Mutating a nanobody against a DUF6968 protein

The target was a DUF6968 domain-containing protein from Pseudomonadota, possibly one domain of a longer chain. The binder's site centred on two of its loops, one acidic at its start and the other carrying an exposed run of backbone.

Target sequence: MIETPFVDRRFELDGGELIVRFFAPSKAPGGEFQCPYVIGWPEREVRRYACGEDGLQALMLAMRTVHSDLVESDAYKAGRLTWCDQADLDLPPTWGVGPLYDRPPQP

Starting nanobody: QVQLVESGGGLVQPRGSLRLSCAASGFTFSNYAMSWYRQAPGKEREMVSTINLNGGYTNYSDSVKGRFTISRDNAKNTVYLHMNSLKPEDTAVYYCNAGRRSRPPWGQGTQVTVSS

Predicted complex (target, then binder):
């Protein structure tokens, strides 16, 4: 596989990483847009895609589905999975709220 | 107001022990990994130990492994550093912080001095 992810996020999982990769959305033969993604759990990869009316919606739905899957995982419930050492994973639909976005810039 | 207050430092003999505390307020403590850092005079602040949200994973710098133990009490919004077998090279001001970035302002720290 040579395909490069469009974007990714590296989460802390204990002393290692959980890497989630999103690939560029594209129009499927059926007319919907699909955004493939891979959740790189240490013992197995989860490969799925989200569908949308356009590429942006497909990407947003992929991020939302990843968020739901991560917060429902045993690792997250146990406090082992974080982003920037915080429980807030900064993924839709709660993206763009909370301390990362509500604080004025610090000098 | 977001605040971190370190305490428990002091003057101690080599091979002695100390327990540091860091009381946190003004943020949801249980949502943050906590870390201890130290800074000796003329040196950069360095990470000493870290603990994840529920304490199930801890990590230590090579210089303190086997001698220091990090723990946390989320009900008390407090992280601890138990220091055993102290050496003169452990002399520093010790600080705690939350998250990978210094989201809370740094506290004043607590001085640990190990002398003969």
């Amino acid at each position: 596989m040579i395909e490069t992810p469009f974007v990714d996020r590296r989460f802390e999982l204990d002393g290692g990483e959980l890497i989630v990769r999103f690939f560029a959305p594209s129009k499927a033969p059926g007319g919907e847009f699909q955004c493939p993604y891979v959740i790189g759990w240490p013992e197995r990869e989860v490969r799925r895609y989200a569908c949308g009316e356009d590429g942006l919606q497909a990407l947003m739905l992929a991020m939302r589905t990843v968020h739901s899957d991560l917060v429902e995982s045993d690792a997250y419930k146990a406090g082992r999975l974080t982003w920037c050492d915080q429980a807030d994973l900064d993924l839709p639909p709660t993206w763009g709220v909370g301390p990362l976005y509500d604080r004025p810039p610090q000098p | 107001q977001v605040q971190l207050v370190e305490s428990g430092g002091g003057l101690v003999q080599p091979r002695g022990s100390l327990r540091l505390s860091c009381a946190a307020s003004g943020f949801t403590f249980s949502n943050y990994a906590m870390s201890w850092y130290r800074q000796a005079p003329g040196k950069e602040r360095e990470m000493v130990s870290t603990i994840n949200l529920n304490g199930g994973y801890t990590n230590y710098s090579d210089s303190v492994k086997g001698r220091f133990t990090i723990s946390r009490d989320n009900a008390k919004n407090t992280v601890y550093l138990h220091m055993n077998s102290l050496k003169p090279e452990d002399t520093a001001v010790y600080y705690c912080n939350a998250g990978r970035r210094s989201r809370p302002p740094w506290g004043q720290g607590t001085q640990v001095t190990v002398s003969s």

The site included target residues E12, D14 and G15, and the stretch from A78 to A87. Numbering is sequential along each chain, with no antibody scheme. All structures and mutation effects were inferred by computation, and none was measured. Each round mutated the best design so far, called the parent sequence.

Round 1 tested N31A/Y57H/R100K. Binder N31 shared a backbone hydrogen bond with target A87, Y57 lay against target D14 and G15, and R100 formed a salt bridge with target E12. The variant was predicted to lower affinity and had no reliable pose. Lysine kept the charge, but no single mutation could be blamed.

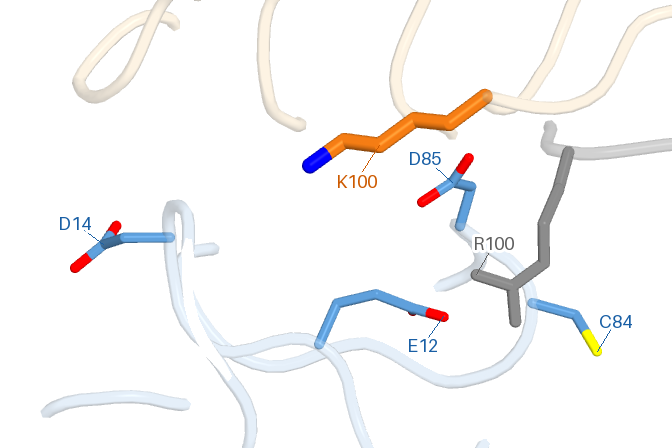
R100K near target E12, C84 and D85, with the old side chain gray, the new one orange and target residues blue. Throughout, dashed lines are the polar contacts of just the one model drawn; a bond that most other predictions lack is treated as absent in the text.

Round 2 tried R103W, in the binder's CDR3, where the arginine only grazed the target's own R103. Predicted recognition was poorer than in the parent sequence. No clear placement emerged, and so faint a starting contact did not explain the decline.

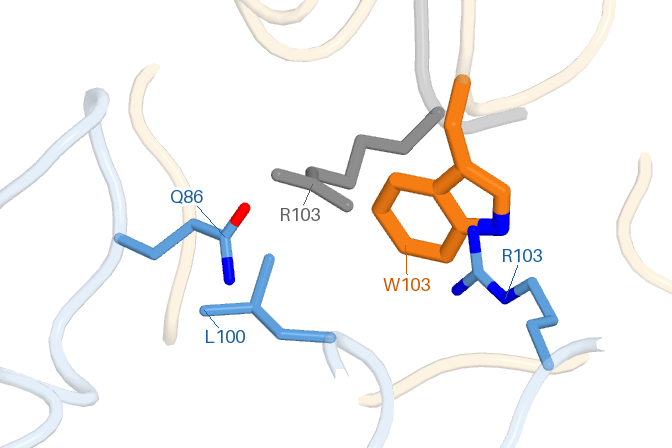
R103W near target Q86, L100 and R103.

Round 3 combined Y32H/R100V/R103W. Binder Y32 rested on target Q86, R100 paired with target E12, and R103 was peripheral. Against the parent sequence, the variant ranked lower for predicted binding, with an uncertain pose. Valine could not form the salt bridge, although R103W had already been unfavorable alone.

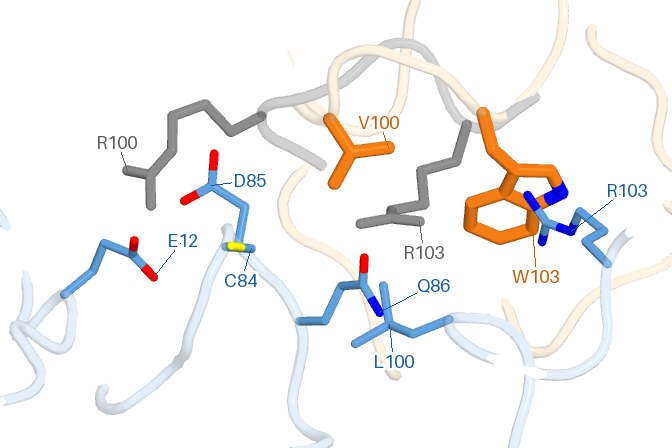
R100V and R103W near target E12, D85 and R103.

Round 4 introduced N31G/Y32S/Y57H, at binder residues touching target A87, Q86 and D14/G15 respectively. The set was predicted to weaken affinity, and its binding mode was unresolved. All three side chains shrank, which may have removed useful packing.

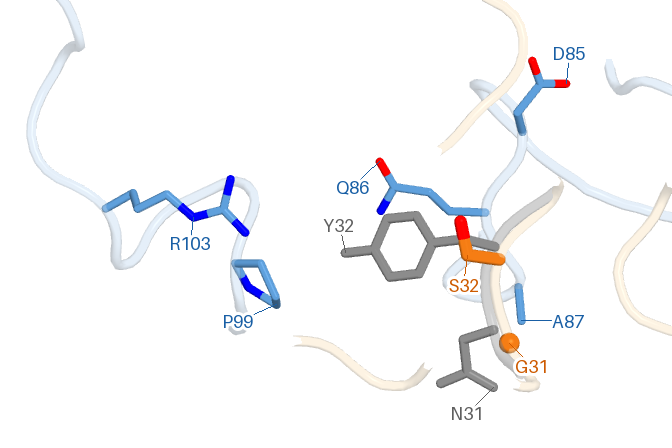
N31G and Y32S near target D85, Q86 and A87.

Round 5 made Y57N alone, replacing the CDR2 ring that covered target D14 and G15. Modelled recognition fell below that of the parent sequence, with no dependable pose. Glycine leaves backbone exposed for a flat ring to lie on, and a small amide probably covered it poorly.

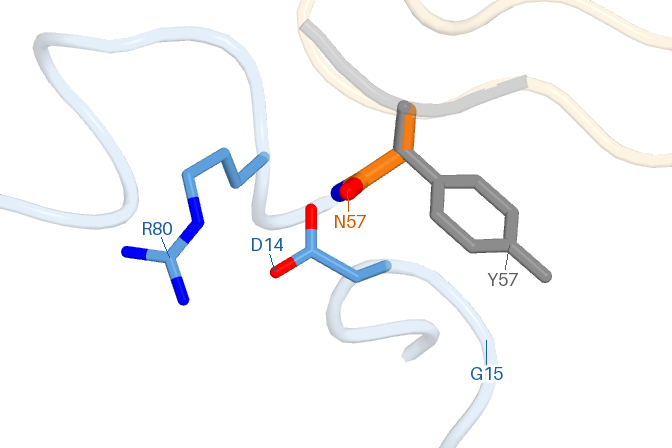
Y57N near target D14, G15 and R80.

Round 6 tested L53P, where the binder's leucine nestled against target G79, T82 and A87. The variant ranked below the parent sequence for predicted binding and could not be placed reliably. Proline may have lacked the reach, or distorted CDR2.

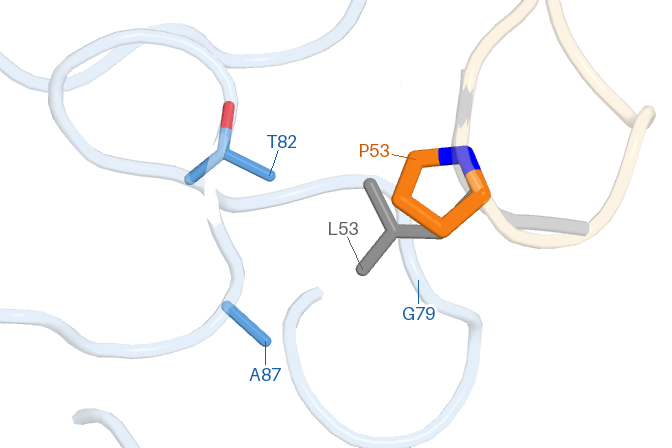
L53P near target G79, T82 and A87.

Round 7 brought N31V/Y32S/A33R. These CDR1 residues lined target A87, Q86 and D85, with backbone hydrogen bonds from N31 and A33. The combination was predicted to reduce affinity. Without a trustworthy pose, the three effects could not be separated.

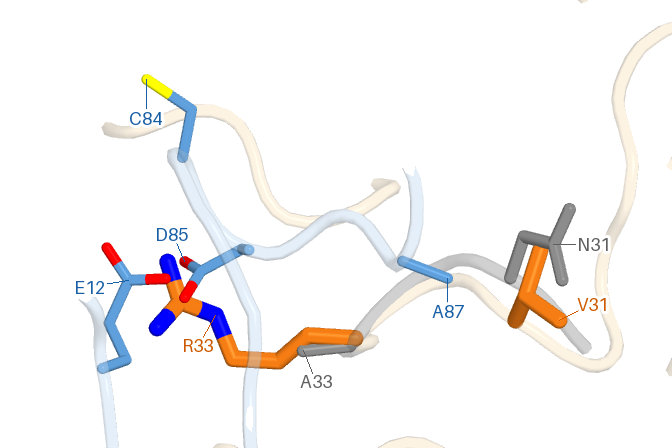
N31V and A33R near target E12, D85 and A87.

Round 8 tried L53T, at the leucine touching target G79, T82 and A87. Predicted recognition was weaker than in the parent sequence, and the pose was uncertain. Threonine, like proline, is shorter than leucine, suggesting that reach mattered here.

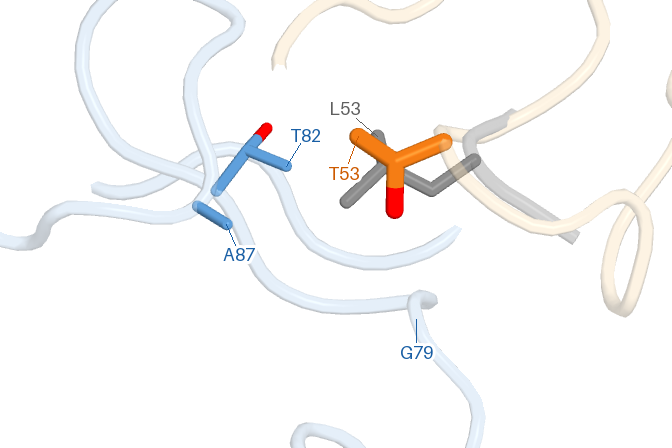
L53T near target G79, T82 and A87.

Round 9 made Y32R, replacing the binder ring resting on target Q86. Compared with the parent sequence, it ranked lower for predicted binding and found no clear pose. A flexible, charged chain was perhaps a poor substitute for a flat surface against this neutral residue.

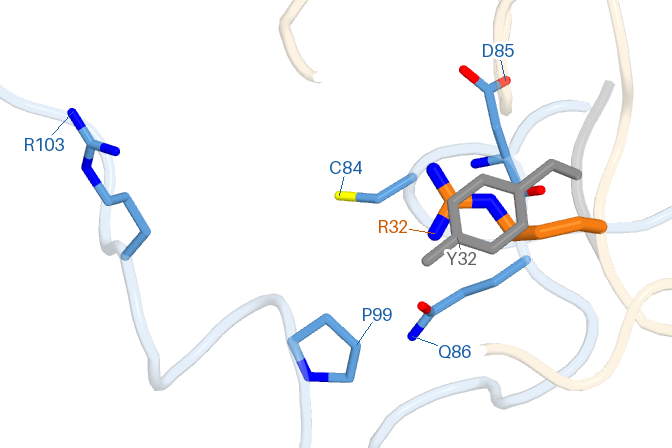
Y32R near target D85, Q86 and R103.

Round 10 tested A33R alone. The binder's alanine touched target D85 and shared a backbone hydrogen bond with it. The mutation was predicted to enhance affinity and joined the parent sequence. R33 kept that bond, added a salt bridge to D85, hydrogen-bonded to the backbone of target D14 and packed against target E12 and T82. Binder R100 lost its packing against target C84 and D85, but a long cation in this acidic patch apparently outweighed that. In round 7, the accompanying mutations had probably masked the benefit.

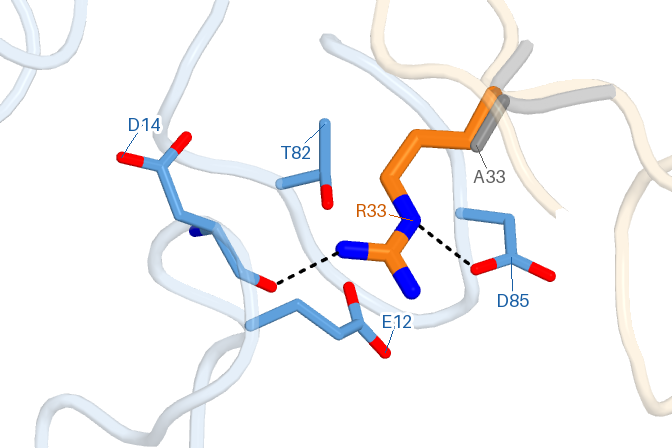
A33R near target E12, D14, T82 and D85.

Round 11 combined N31L/Y32H/L53F, at binder residues contacting target A87, Q86 and G79/T82/A87 respectively. Predicted recognition was far poorer than in the parent sequence, and no reliable pose remained. Phenylalanine may have crowded the leucine's niche, but it was not tested alone.

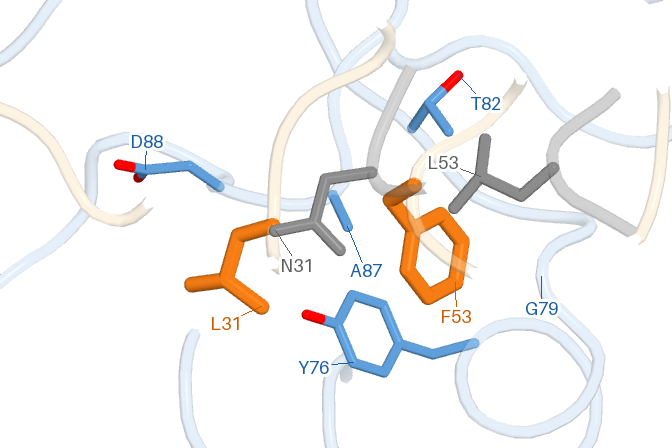
N31L and L53F near target G79, T82 and A87.

Round 12 tried Y57K, at the ring lying over target D14 and G15. The variant ranked far below the parent sequence for predicted binding, with its placement unresolved. A positive charge near D14 apparently could not replace the ring's packing.

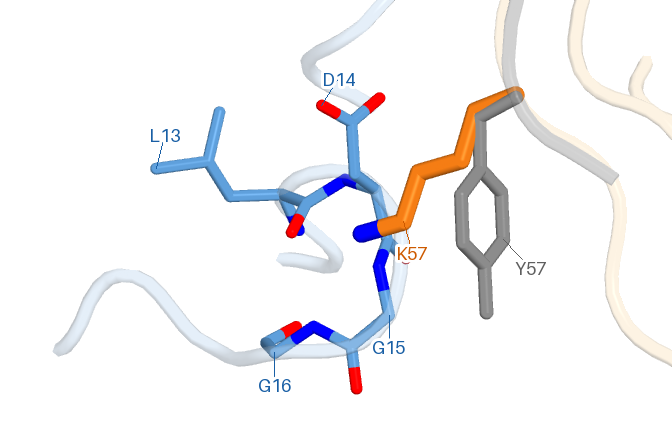
Y57K near target D14 and G15.

Round 13 made R103N, where the binder's arginine brushed target R103 and Q106. The mutation was predicted to preserve affinity and was not kept. N103 formed a hydrogen bond from its backbone to target R103, and the arginine side chain appeared dispensable.

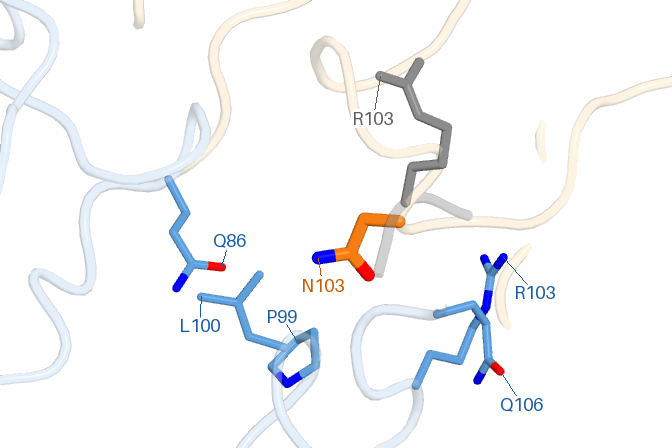
R103N near target L100, R103 and Q106.

Round 14 tested Y57F, removing the hydroxyl from the ring over target D14 and G15. Predicted recognition was about equal to that of the parent sequence, which retained tyrosine. F57 packed against the same two residues. Alongside the asparagine and lysine results, this suggested that the ring mattered and the hydroxyl did not.

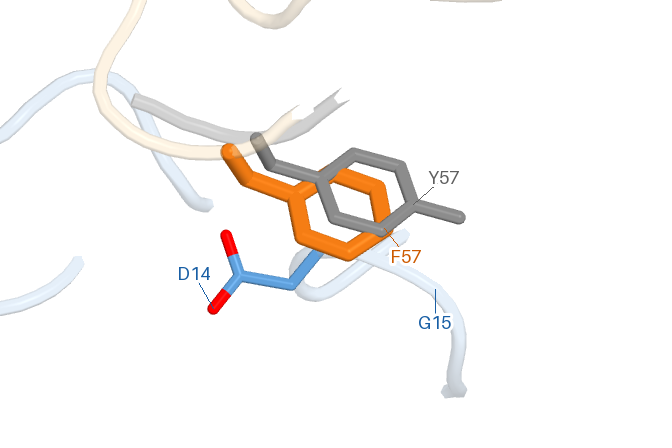
Y57F near target D14 and G15.

Round 15 introduced N52S/Y57L/S102R. Binder N52 hydrogen-bonded to target D14, Y57 lay on target D14 and G15, and S102 had no stable contact. Against the parent sequence, the variant ranked far lower for predicted binding and lacked a credible pose. Losing the ring fitted the earlier pattern, though either other mutation could have contributed.

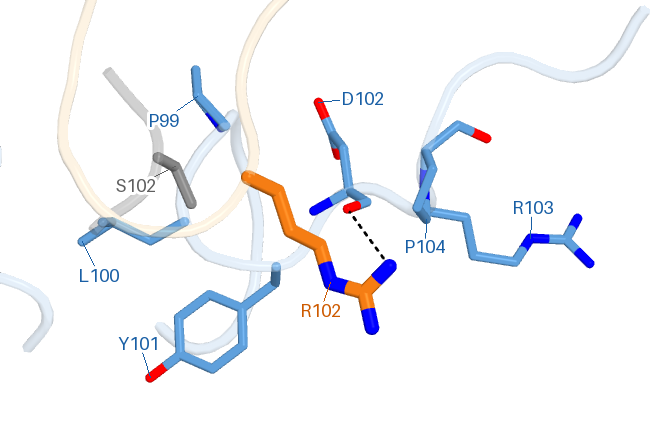
S102R near target L100, D102 and R103.

Round 16 changed CDR3 with S102H/R103P/P104F. Binder S102 had no lasting contact, while R103 and P104 skimmed target R103 and Q106. The set was predicted to raise affinity greatly, and all three mutations entered the parent sequence. H102 packed against target L100, P103 had no stable contact, and F104 grazed target P99. The backbones of binder G99 and R100 also gained hydrogen bonds to target D85. The loop may have settled into a better shape, but no one mutation could take the credit.

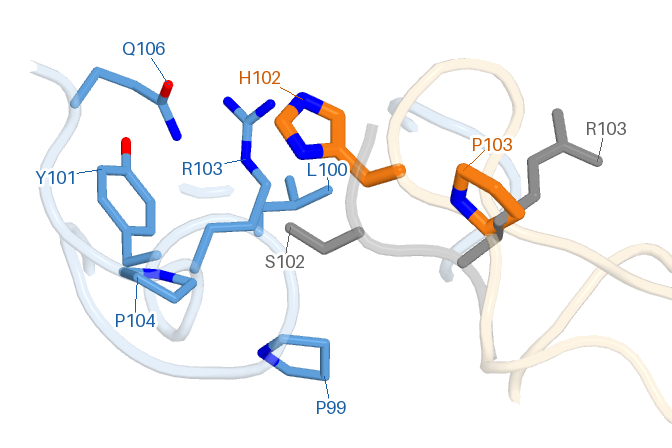
S102H and R103P near target P99, L100 and R103.

Round 17 tried N31P/N52L/L53F. Binder N31 and L53 shared backbone hydrogen bonds with target A87 and G79 respectively, while N52 lightly touched target D14, G79 and R80. Modelled recognition was far poorer than in the parent sequence, with no reliable pose. Proline may have disturbed the CDR1 backbone, and phenylalanine may again have been too bulky.

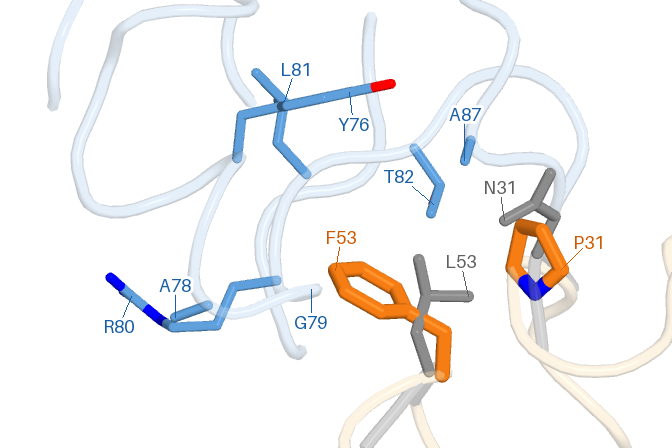
N31P and L53F near target G79, T82 and A87.

Round 18 tested G99S/R100Y/H102W. The backbones of binder G99 and R100 bonded to target D85, and H102 touched target L100. The variant ranked below the parent sequence for predicted binding. S99 hydrogen-bonded to and packed against D85, and W102 spread over target L100, P104 and P105, but Y100 made no stable contact. Losing the arginine's hold on D85 may have outweighed the added packing.

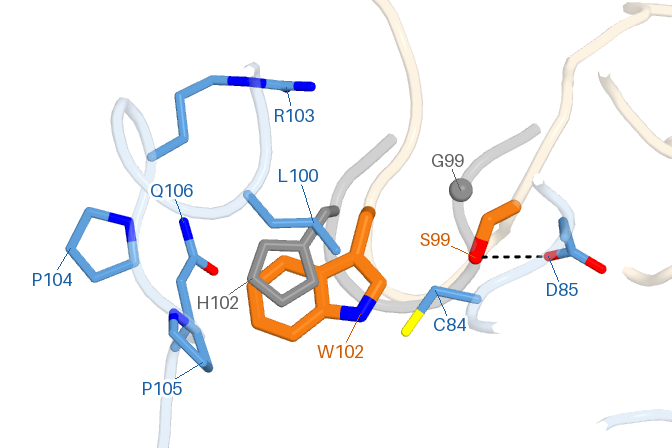
G99S and H102W near target D85, L100, P104 and P105.

The best design came from round 16 and carried A33R/S102H/R103P/P104F. Its predicted binding was far better than that of the start, with moderate confidence in the modelled interface.

Final nanobody: QVQLVESGGGLVQPRGSLRLSCAASGFTFSNYRMSWYRQAPGKEREMVSTINLNGGYTNYSDSVKGRFTISRDNAKNTVYLHMNSLKPEDTAVYYCNAGRRHPFPWGQGTQVTVSS

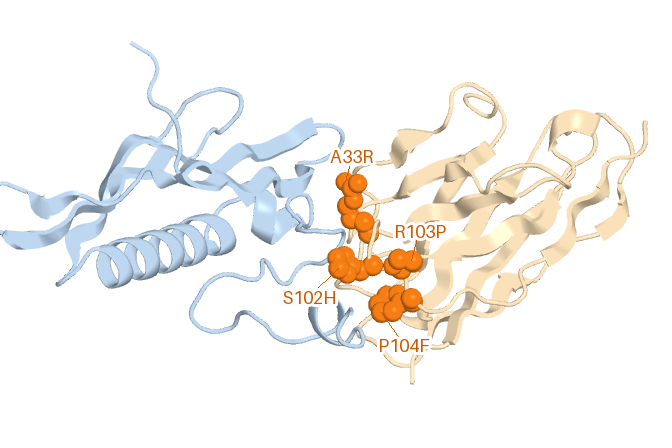
The final complex, with the target pale blue, the binder pale orange and the changed side chains as orange spheres.

The predictions favored a binder built around target D85, held by an arginine at binder position 33 and by the backbones of G99 and R100. Backbone bonds from binder N31 to target A87 and from L53 to target G79, plus a bond from N54 to the backbone of target A78, completed the polar framework. Packing favored tyrosine at binder position 32 against target Q86, leucine at 53 among target G79, T82 and A87, and tyrosine or phenylalanine at 57 over target D14 and G15. In CDR3, H102, P103 and F104 were favored as a set, with the histidine on target L100.

The predictions argued against shorter side chains at binder position 53, non-aromatic ones at 57, arginine at 32 and tryptophan at 103. Replacing N31 or R100 was also disfavored, though only ever in combination. Positive charge was predicted to help at 33, where it reached D85, but it did not substitute for the rings at 32 and 57.